A single tyrosine stands on a β-strand of the target, a DUF2190 domain-containing protein from Pseudomonas, amid loops rich in glycine and alanine. An antibody Fv is designed against this site. Every structure and every gain or loss in binding described here is computed, and none has been checked by experiment.

Target sequence: MATNYVSTGETTTLPAPTGGSVAGSPQVINDLAVMPLQSGSKGTLIVYRTGGNWSVPADAALKAGMKASVKAGALVLAGTADSAPYGKLLTDSVGGYAEVLIVQ

Starting Fv: VH: EVQLVESGGGLVQPGGSLRLSCAASGFTLSYYFIHWVRQAPGKGLEWVASIFDGVGFTYYADSVKGRFTISADTSKNTAYLQMNSLRAEDTAVYYCARDRSRPRFEYWGQGTLVTVSS VL: DIQMTQSPSSLSASVGDRVTITCRASQSIGNYLAWYQQKPGKAPKLLIYSASSLQSGVPSRFSGSRSGTDFTLTISSLQPEDFATYYCQQVYGNPLTFGQGTKVEIK

This is the structural model for those sequences.
């Protein structure tokens, strides 16, 4: 019997990285794709979601089912310079927004 | 505290130009969509333009495309609406508003009046 | 473009009345709808977001609901400060569009 369970891992509390965190703005911390639940400056303990479907700013070329990276708080095409892998779209980008599933 | 303050409204002749400013405080502008919404005297609300400056997304209502340009200066935490080739129907109070994750415009400025008249 | 058909355009009501305002979207917008209150000379104030979620600081007499593409704002017991114009806004996508407004007046 596994006795090493800690939590579902659906949330985690981490100090905000350099540049801080903004609530609702998609972010990658090292390789962990997250959604900050609060805003805070570097070092502030923030609760992050590690999964879920989120409405966020998104490049107009993104379509449902595509993988996407994050840059500057928005979804961009995978492979965009200075971006990090984040998840997959559950909708097309419409009007500058899309729904993204965080995929680790 | 989050605040948005519009400025730059005034009286201008048809065909003229005007630049509106939306000065933001209490948050970093480039992490949010900033919208311009206008209201003609005695009329309803009309969305005009939006910017997400972090990656340069801009959107315009058809009624203003080619005449208005939305921009932002992150160093001044300020968004702008450059209005060219103004027409009488552009007469309105212009509000700026903020959203993050599909709009709920919980923060609005006080508005700035633009009057386009001979 | 997504059109928002708001009704009625105006209504008269007394303090204590139950007031219902509706918006219909021309296509599916999910729960991406907001309700605003606006008083003369003031910026709009957010009341309801995501069709039914009450904005912080807004009295609980305000509520929102959705049935398909039909959205309803309800004021359960109208108060003197509630006489204003109300707007719905679809926030699904650009162009962001508002309903035409409903003016709530003293009877």
């Amino acid at each position: 019997m596994a006795t090493n369970y800690v939590s579902t891992g659906e949330t985690t509390t981490l100090p905000a990285p350099t540049g801080g965190s903004v609530a609702g703005s998609p972010q990658v911390i090292n390789d962990l794709a997250v959604m900050p639940l609060q805003s805070g400056s570097k070092g502030t303990l923030i609760v992050y979601r590690t999964g879920g479907n989120w409405s966020v700013p998104a490049d107009a070329a993104l379509k449902a089912g595509m993988k996407a990276s994050v840059k500057a708080g928005a979804l961009v095409l995978a492979g965009t310079a200075d971006s990090a892998p984040y998840g997959k779209l559950l909708t097309d980008s419409v009007g500058g927004y899309a729904e993204v599933l965080i995929v680790q | 505290e989050v605040q948005l303050v519009e400025s730059g409204g005034g009286l201008v002749q048809p065909g003229g130009s005007l630049r509106l400013s939306c000065a933001a405080s209490g948050f970093t502008l480039s992490y949010y969509f900033i919208h311009w919404v206008r209201q003609a005297p005695g009329k309803g609300l009309e969305w005009v333009a939006s910017i997400f400056d972090g990656v340069g997304f801009t959107y315009y209502a058809d009624s203003v495309k080619g005449r208005f340009t939305i921009s932002a200066d992150t160093s001044k935490n300020t968004a702008y609406l450059q209005m060219n080739s103004l027409r009488a129907e552009d007469t309105a109070v212009y509000y700026c508003a903020r959203d993050r994750s599909r709009p709920r415009f919980e923060y609005w400025g006080q508005g700035t009046l633009v009057t386009v008249s001979s | 473009d997504i059109q928002m058909t708001q009704s009625p355009s105006s209504l008269s009501a007394s303090v204590g009345d139950r007031v219902t305002i509706t918006c219909r979207a021309s296509q599916s917008i999910g729960n991406y709808l907001a309700w605003y209150q606006q008083k003369p000379g003031k910026a709009p104030k957010l009341l309801i977001y995501s069709a039914s979620s009450l904005q912080s600081g807004v009295p609980s007499r305000f509520s929102g609901s959705r049935s398909g593409t039909d959205f309803t704002l309800t004021i359960s017991s109208l108060q003197p400060e509630d006489f204003a114009t109300y707007y719905c806004q679809q926030v699904y996508g650009n162009p962001l569009t508002f309903g035409q407004g409903t003016k709530v007046e003293i009877k």

The prefixes H: and L: mark the antibody's heavy and light chains, each numbered sequentially, and unprefixed residues belong to the target. Each mutant is compared with its parent, the best design up to that point.

## H:F33Y

H:Phe33, in CDR-H1, rests against Pro57, Gly96 and the strand tyrosine, Tyr97. Replacing it with tyrosine is predicted to strengthen binding, and this mutant becomes the parent. The ring keeps its contacts and adds a hydrogen bond to the Gly96 backbone, the likely source of the gain.

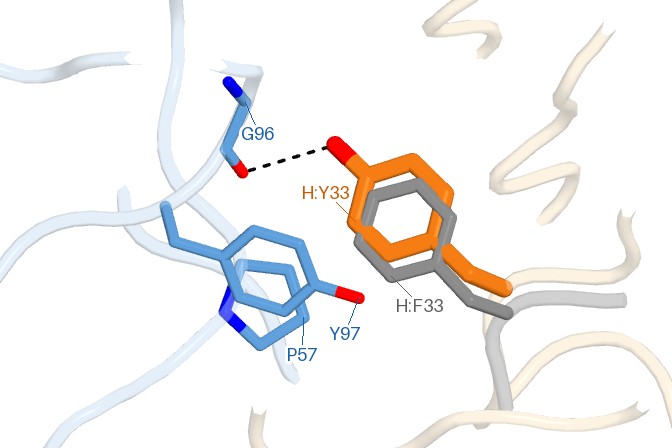
H:F33Y beside Pro57, Gly96 and Tyr97, with the old side chain gray, the new one orange and target residues blue. Dashes in these pictures mark polar contacts in a single prediction; the discussion ignores those that don't recur across predictions.

## H:D99E and L:Y32R

H:Asp99, in CDR-H3, hydrogen-bonds to Tyr97, and L:Tyr32 to Glu99. The pair of substitutions is predicted to be tolerated without benefit, so the parent stays. The glutamate lies against Tyr97, and the arginine only grazes Glu99 despite their opposite charges. A new backbone bond from H:Ser101 to Ser55 may offset the lost bonds.

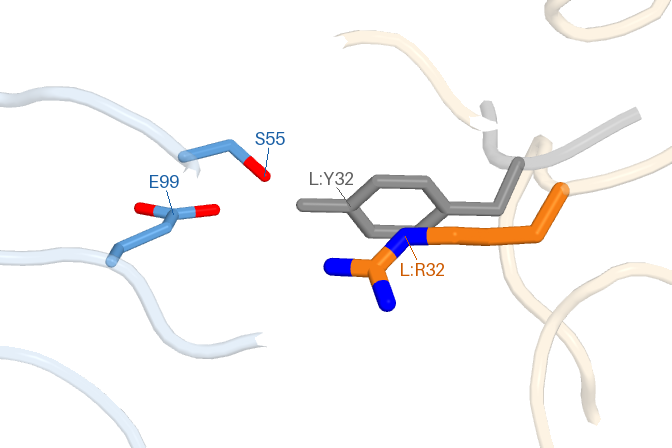
L:Y32R with Ser55 and Glu99.

## H:F57L, H:D99F and L:Y32F

H:Phe57, in CDR-H2, covers Ala58, Asp59 and Ala74, while H:Asp99 and L:Tyr32 bond to Tyr97 and Glu99. This mutant underperforms badly in silico. Leucine hardly reaches the surface the ring covered, and neither new phenylalanine side chain can hydrogen-bond, so the damage may be shared.

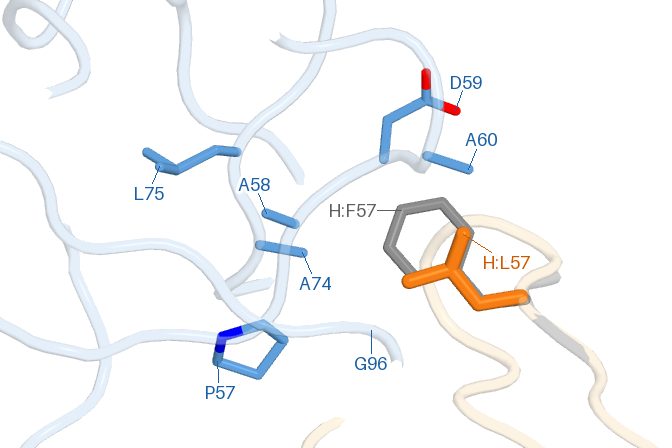
H:F57L near Ala58, Asp59 and Ala74.

## H:Y31F, H:Y33L and H:D99S

H:Tyr31 touches Val22, Ala72 and Gly73; H:Tyr33 spans Pro57, Gly96 and Tyr97; H:Asp99 bonds to Tyr97. Together the substitutions are predicted to weaken binding greatly. Serine still bonds to Tyr97, but H:Phe31 retains only Val22, and leucine gives up Pro57 and the Gly96 bond, which suggests that the lost tyrosines matter.

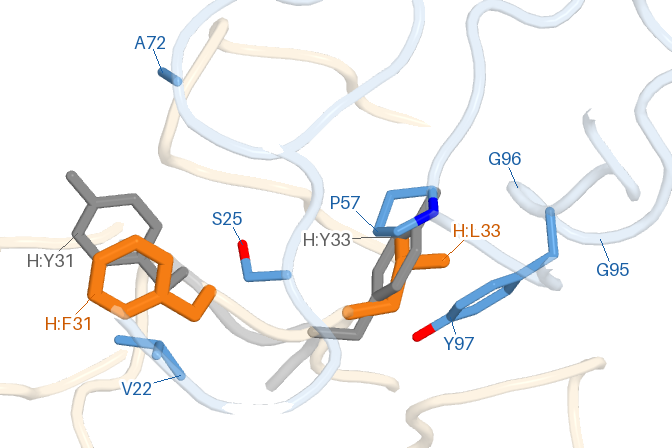
H:Y33L and H:Y31F with Val22, Pro57, Gly96 and Tyr97.

## H:F52Y and L:Y92I

H:Phe52 sits against Pro57, Gly73 and Ala74, and L:Tyr92 against Val94. The mutant outperforms its parent in silico, and both substitutions are carried forward. H:Tyr52 bonds to the backbone of Ala72 and Gly73, while isoleucine merely brushes the target. H:Tyr59 also gains a bond to the Gly96 backbone, and H:Arg102 one to Ser55. The added hydroxyl is a plausible cause, as small residues leave their backbone accessible, but it is not tested alone.

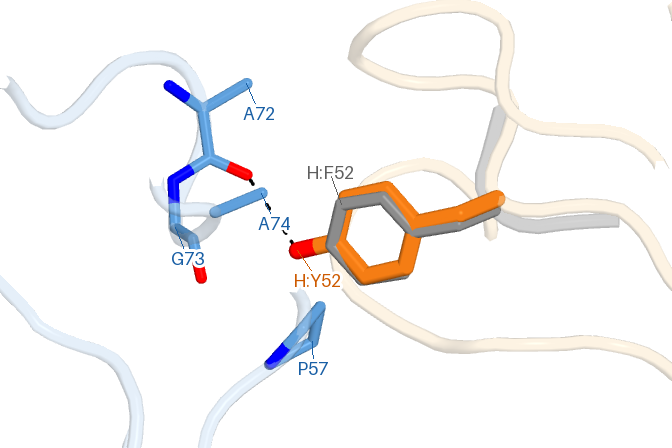
H:F52Y with Pro57, Ala72, Gly73 and Ala74.

## L:G93T

L:Gly93, in CDR-L3, lightly touches Val94, Gly95 and Tyr97. Threonine here is predicted to weaken binding. It adds no firm contact, and the H:Tyr59 and H:Arg102 bonds disappear, perhaps because the interface adjusts around a branched side chain in this parent.

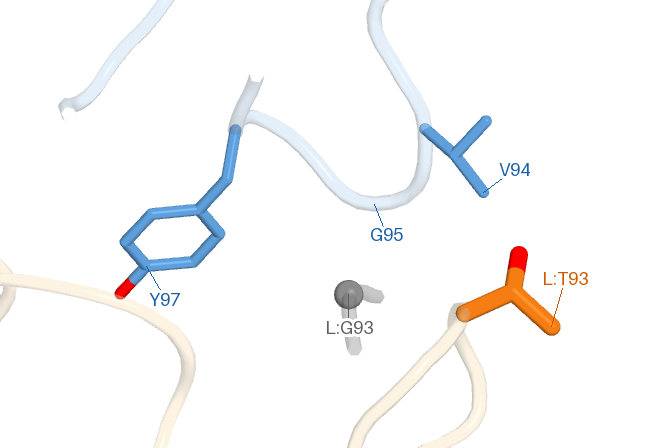
L:G93T near Val94, Gly95 and Tyr97.

## H:S30N, H:Y33F and H:S101G

H:Ser30 grazes Ala72, H:Tyr33 bonds to the Gly96 backbone, and the H:Ser101 backbone bonds to Ser55. The combination is predicted to be severely damaging. Asparagine changes little, but the bonds at the other positions vanish. Removing the H:Tyr33 hydroxyl reverses an earlier gain and probably contributes, while glycine may loosen CDR-H3.

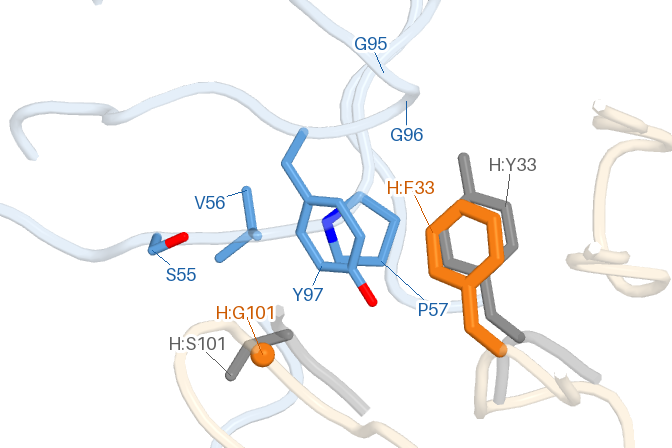
H:Y33F and H:S101G with Ser55, Pro57, Gly96 and Tyr97.

## H:G54L, H:D99I and L:I92V

H:Gly54 skims Ala72, H:Asp99 bonds to Tyr97, and L:Ile92 brushes Val94 and Tyr97. Predicted binding weakens sharply. The antibody shifts on the target: leucine meets Ala72, H:Tyr31 loses Ala72 and Gly73, and H:Ile99 cannot bond to Tyr97. A new salt bridge from H:Arg102 to Glu99 apparently does not compensate.

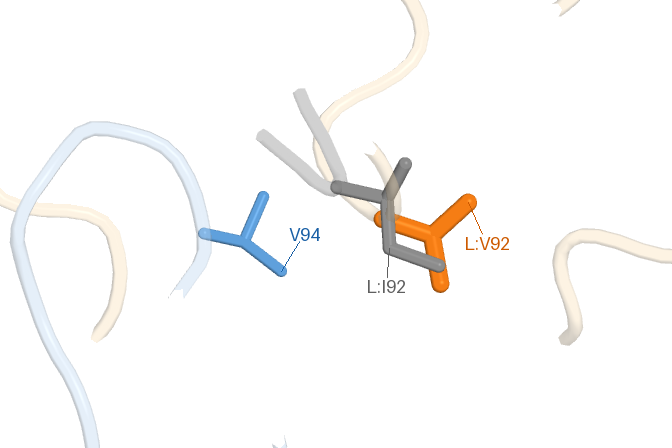
L:I92V near Val94, with the parent laid onto the new pose.

## H:Y32F, H:Y59R and H:R100F

H:Tyr32 contacts Val22, H:Tyr59 lies over Gly95 and Gly96, and H:Arg100 bonds to the backbone of Gly24 and Gly73. In silico, the mutant falls far short of the parent. H:Phe32 keeps Val22, but H:Arg59 trades Gly96 for a bond to Gly95, and H:Phe100 finds no stable contact. The latter changes are the likelier causes.

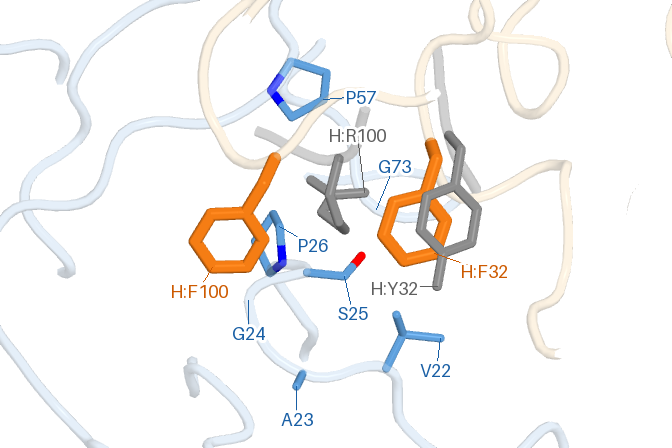
H:R100F and H:Y32F with Val22, Gly24, Ser25 and Gly73.

## H:Y31K, H:F57I and L:I92F

H:Tyr31 rests on Ala72 and Gly73, H:Phe57 covers Ala58, Asp59 and Ala74, and L:Ile92 grazes Val94 and Tyr97. These substitutions are predicted to be highly damaging. Lysine contacts Val22 instead, and L:Phe92 gains nothing. H:Ile57, like leucine before it, scarcely reaches the target, hinting that this patch needs a broad ring.

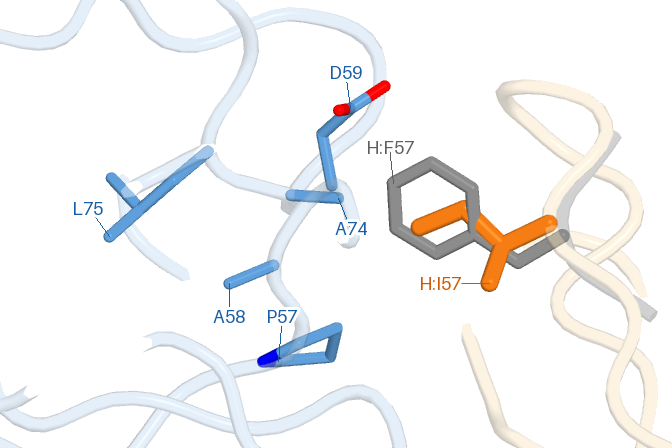
H:F57I near Ala58, Asp59 and Ala74.

## H:V55A

H:Val55 nestles against Lys71 and Ala74. Shortening it to alanine is predicted to weaken binding. Only glancing contacts remain, and H:Tyr59 and L:Tyr32 lose their bonds, so valine's nonpolar bulk may help seat the whole antibody.

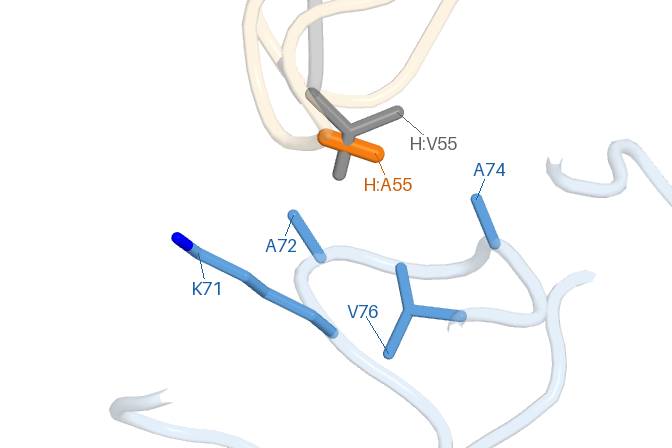
H:V55A with Lys71, Ala74 and Val76.

## H:Y52F, H:D99E and H:S101A

H:Tyr52 bonds to the backbone of Ala72 and Gly73, H:Asp99 to Tyr97, and the H:Ser101 backbone to Ser55. The mutant underperforms by a wide margin in silico. All these bonds go, although H:Phe52 stays against Pro57 and Ala74. Because H:D99E was tolerated in another combination, suspicion falls more on the missing H:Tyr52 hydroxyl and on H:S101A.

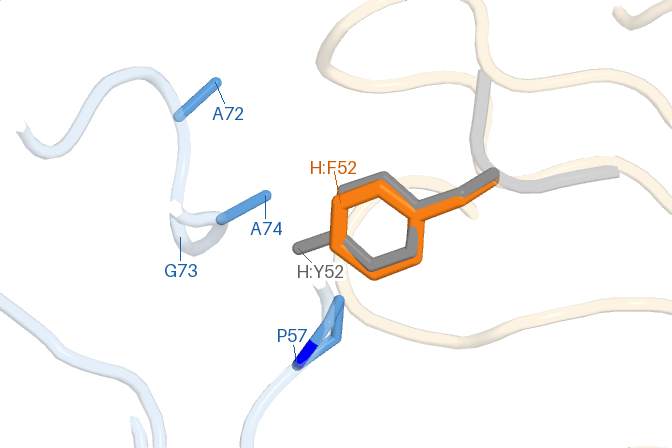
H:Y52F with Pro57, Ala72, Gly73 and Ala74.

## H:Y52T, H:Y59S and L:I92L

H:Tyr52 and H:Tyr59 each combine ring contact with backbone bonding, around Gly73 and Gly96 respectively, whereas L:Ile92 only brushes Val94 and Tyr97. Binding is predicted to be much weaker. The mutant has no reliable modelled pose, so its contacts are unknown; threonine and serine have hydroxyls but presumably lack tyrosine's reach.

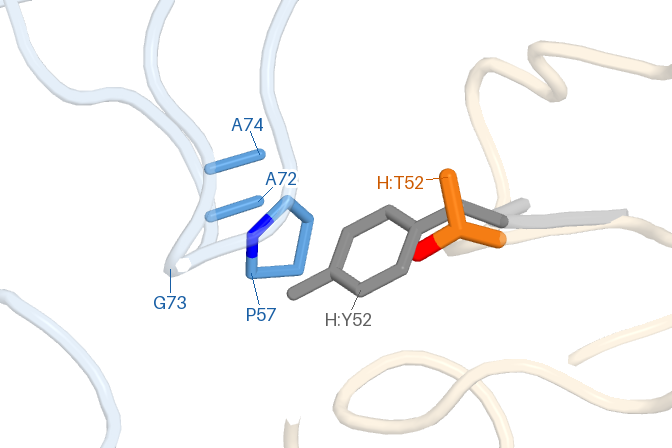
H:Y52T laid onto the parent's pose, near Pro57, Ala72, Gly73 and Ala74.

## H:F57N, H:Y59N and L:N94Y

H:Phe57 covers Ala58, Asp59 and Ala74, H:Tyr59 lies over Gly95 and Gly96, and L:Asn94 bonds to the Gly95 backbone. The substitutions are predicted to do severe damage. The complex cannot be modelled with confidence, possibly because CDR-H2 loses much of its aromatic surface or because tyrosine crowds Gly95.

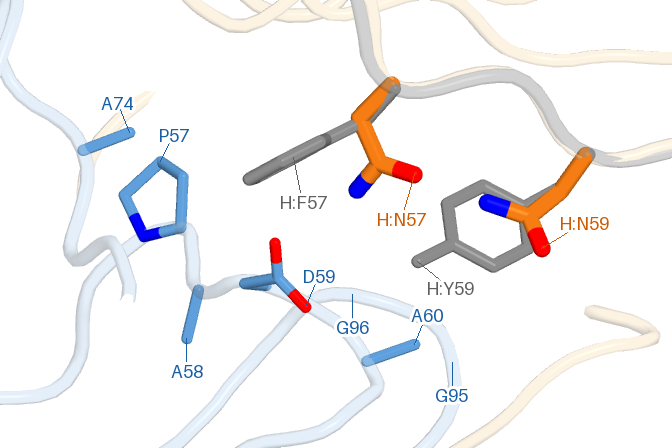
H:F57N and H:Y59N laid onto the parent's pose, near Ala58, Asp59, Gly95 and Gly96.

## H:Y33R, H:R102Q and L:Y32F

H:Tyr33 spans Pro57, Gly96 and Tyr97, H:Arg102 touches Ser55 and Tyr97, and L:Tyr32 bonds to Glu99. The mutant fares far worse in silico. Its placement is too uncertain to supply an explanation, though a flexible, charged arginine seems a poor replacement for the central ring.

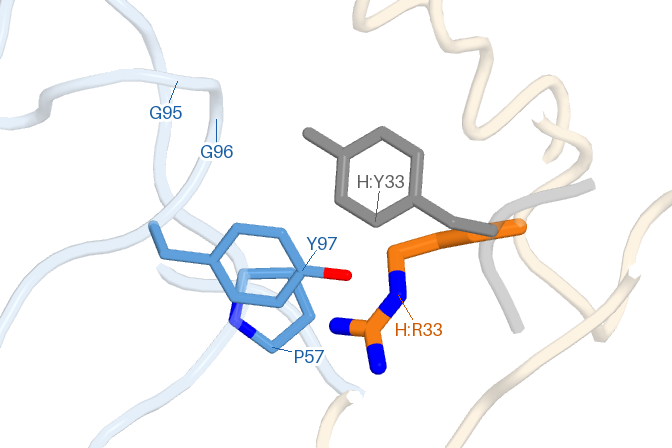
H:Y33R near Pro57, Gly96 and Tyr97.

## H:S101H, H:R104Y and L:L96W

H:Ser101 bonds to Ser55 through its backbone, while H:Arg104 and L:Leu96 make no lasting contact. The combination is predicted to be advantageous and becomes the parent. Histidine keeps the Ser55 bond and adds bonds to Ser25 and the Gly24 backbone, tryptophan settles against Gly95 and Tyr97, and H:Tyr104 stays clear of the target. The larger histidine and tryptophan probably fill unused space, though their shares cannot be separated.

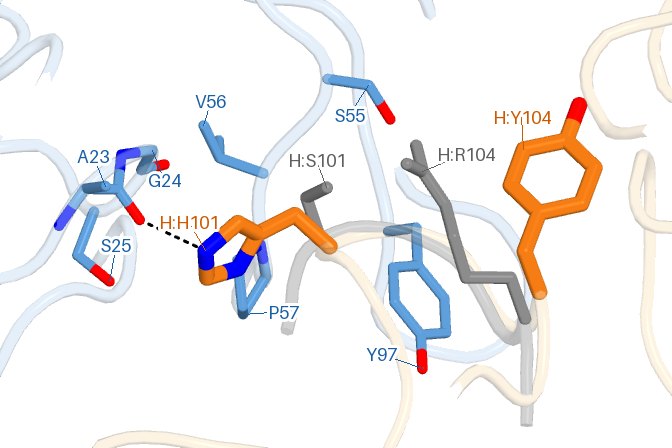
H:S101H and H:R104Y with Gly24, Ser25 and Ser55.

## H:T28P, H:R100N and L:G93T

In this parent, neither H:Thr28 nor H:Arg100 holds a stable contact, and L:Gly93 just grazes Val94. The mutant is predicted to strengthen binding, and all its substitutions are kept. Proline now meets Val22, a suitable nonpolar partner, while asparagine and threonine add no contact. L:G93T was unfavorable alone in an earlier parent, so its cost may depend on context or be outweighed here.

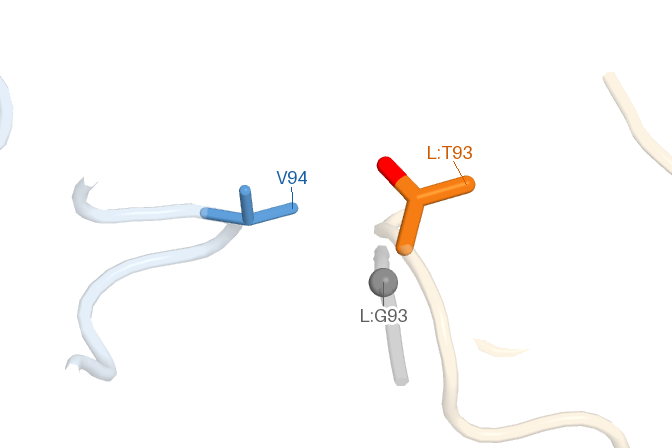
L:G93T beside Val94.

## The resulting design

This last mutant is the best overall, far outperforming the starting Fv in silico, and its interface is modelled with confidence.

Final Fv: VH: EVQLVESGGGLVQPGGSLRLSCAASGFPLSYYYIHWVRQAPGKGLEWVASIYDGVGFTYYADSVKGRFTISADTSKNTAYLQMNSLRAEDTAVYYCARDNHRPYFEYWGQGTLVTVSS VL: DIQMTQSPSSLSASVGDRVTITCRASQSIGNYLAWYQQKPGKAPKLLIYSASSLQSGVPSRFSGSRSGTDFTLTISSLQPEDFATYYCQQVITNPWTFGQGTKVEIK

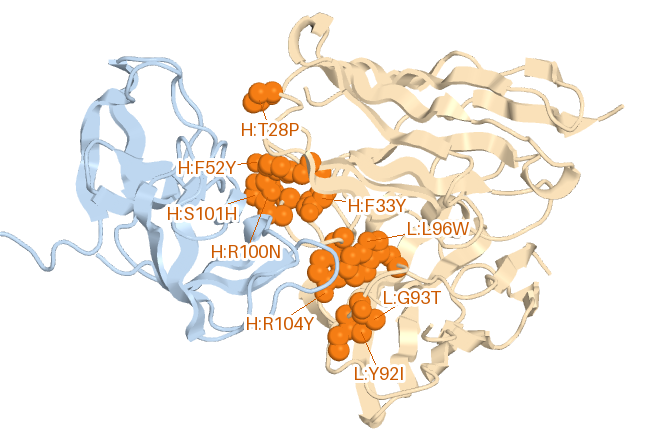
The final complex, with the target pale blue, the antibody pale orange and side chains that differ from the start as orange spheres.

## What the target asks of a binder

The predictions favor aromatic rings laid over the target's small residues, with hydroxyls that reach its exposed backbone. The clearest case is H:Tyr33, against Pro57 and Tyr97 and bonded to Gly96. H:Tyr52 and H:Tyr59 follow the same pattern at Ala72 and Gly73 and at Gly96, though their evidence comes from combined substitutions.

Around this core, the models prefer a ring at H:57 over Ala58 and Asp59, valine's bulk at H:55 beside Lys71 and Ala74, and H:Tyr31 with H:Pro28 near Val22. Tyr97 is well served by a hydrogen-bonding partner such as H:Asp99 and by the broad ring of L:Trp96, while H:His101 offers a polar ring to Gly24 and Ser25.

The predictions disfavor removing the hydroxyls at H:33 and H:52, exchanging the interface rings for aliphatic, small polar or charged side chains, shrinking H:Val55, and placing a nonpolar residue at H:99. No mutant that brings an arginine to Glu99 improves on its parent, so shape and backbone hydrogen bonding appear to count for more here than charge pairing.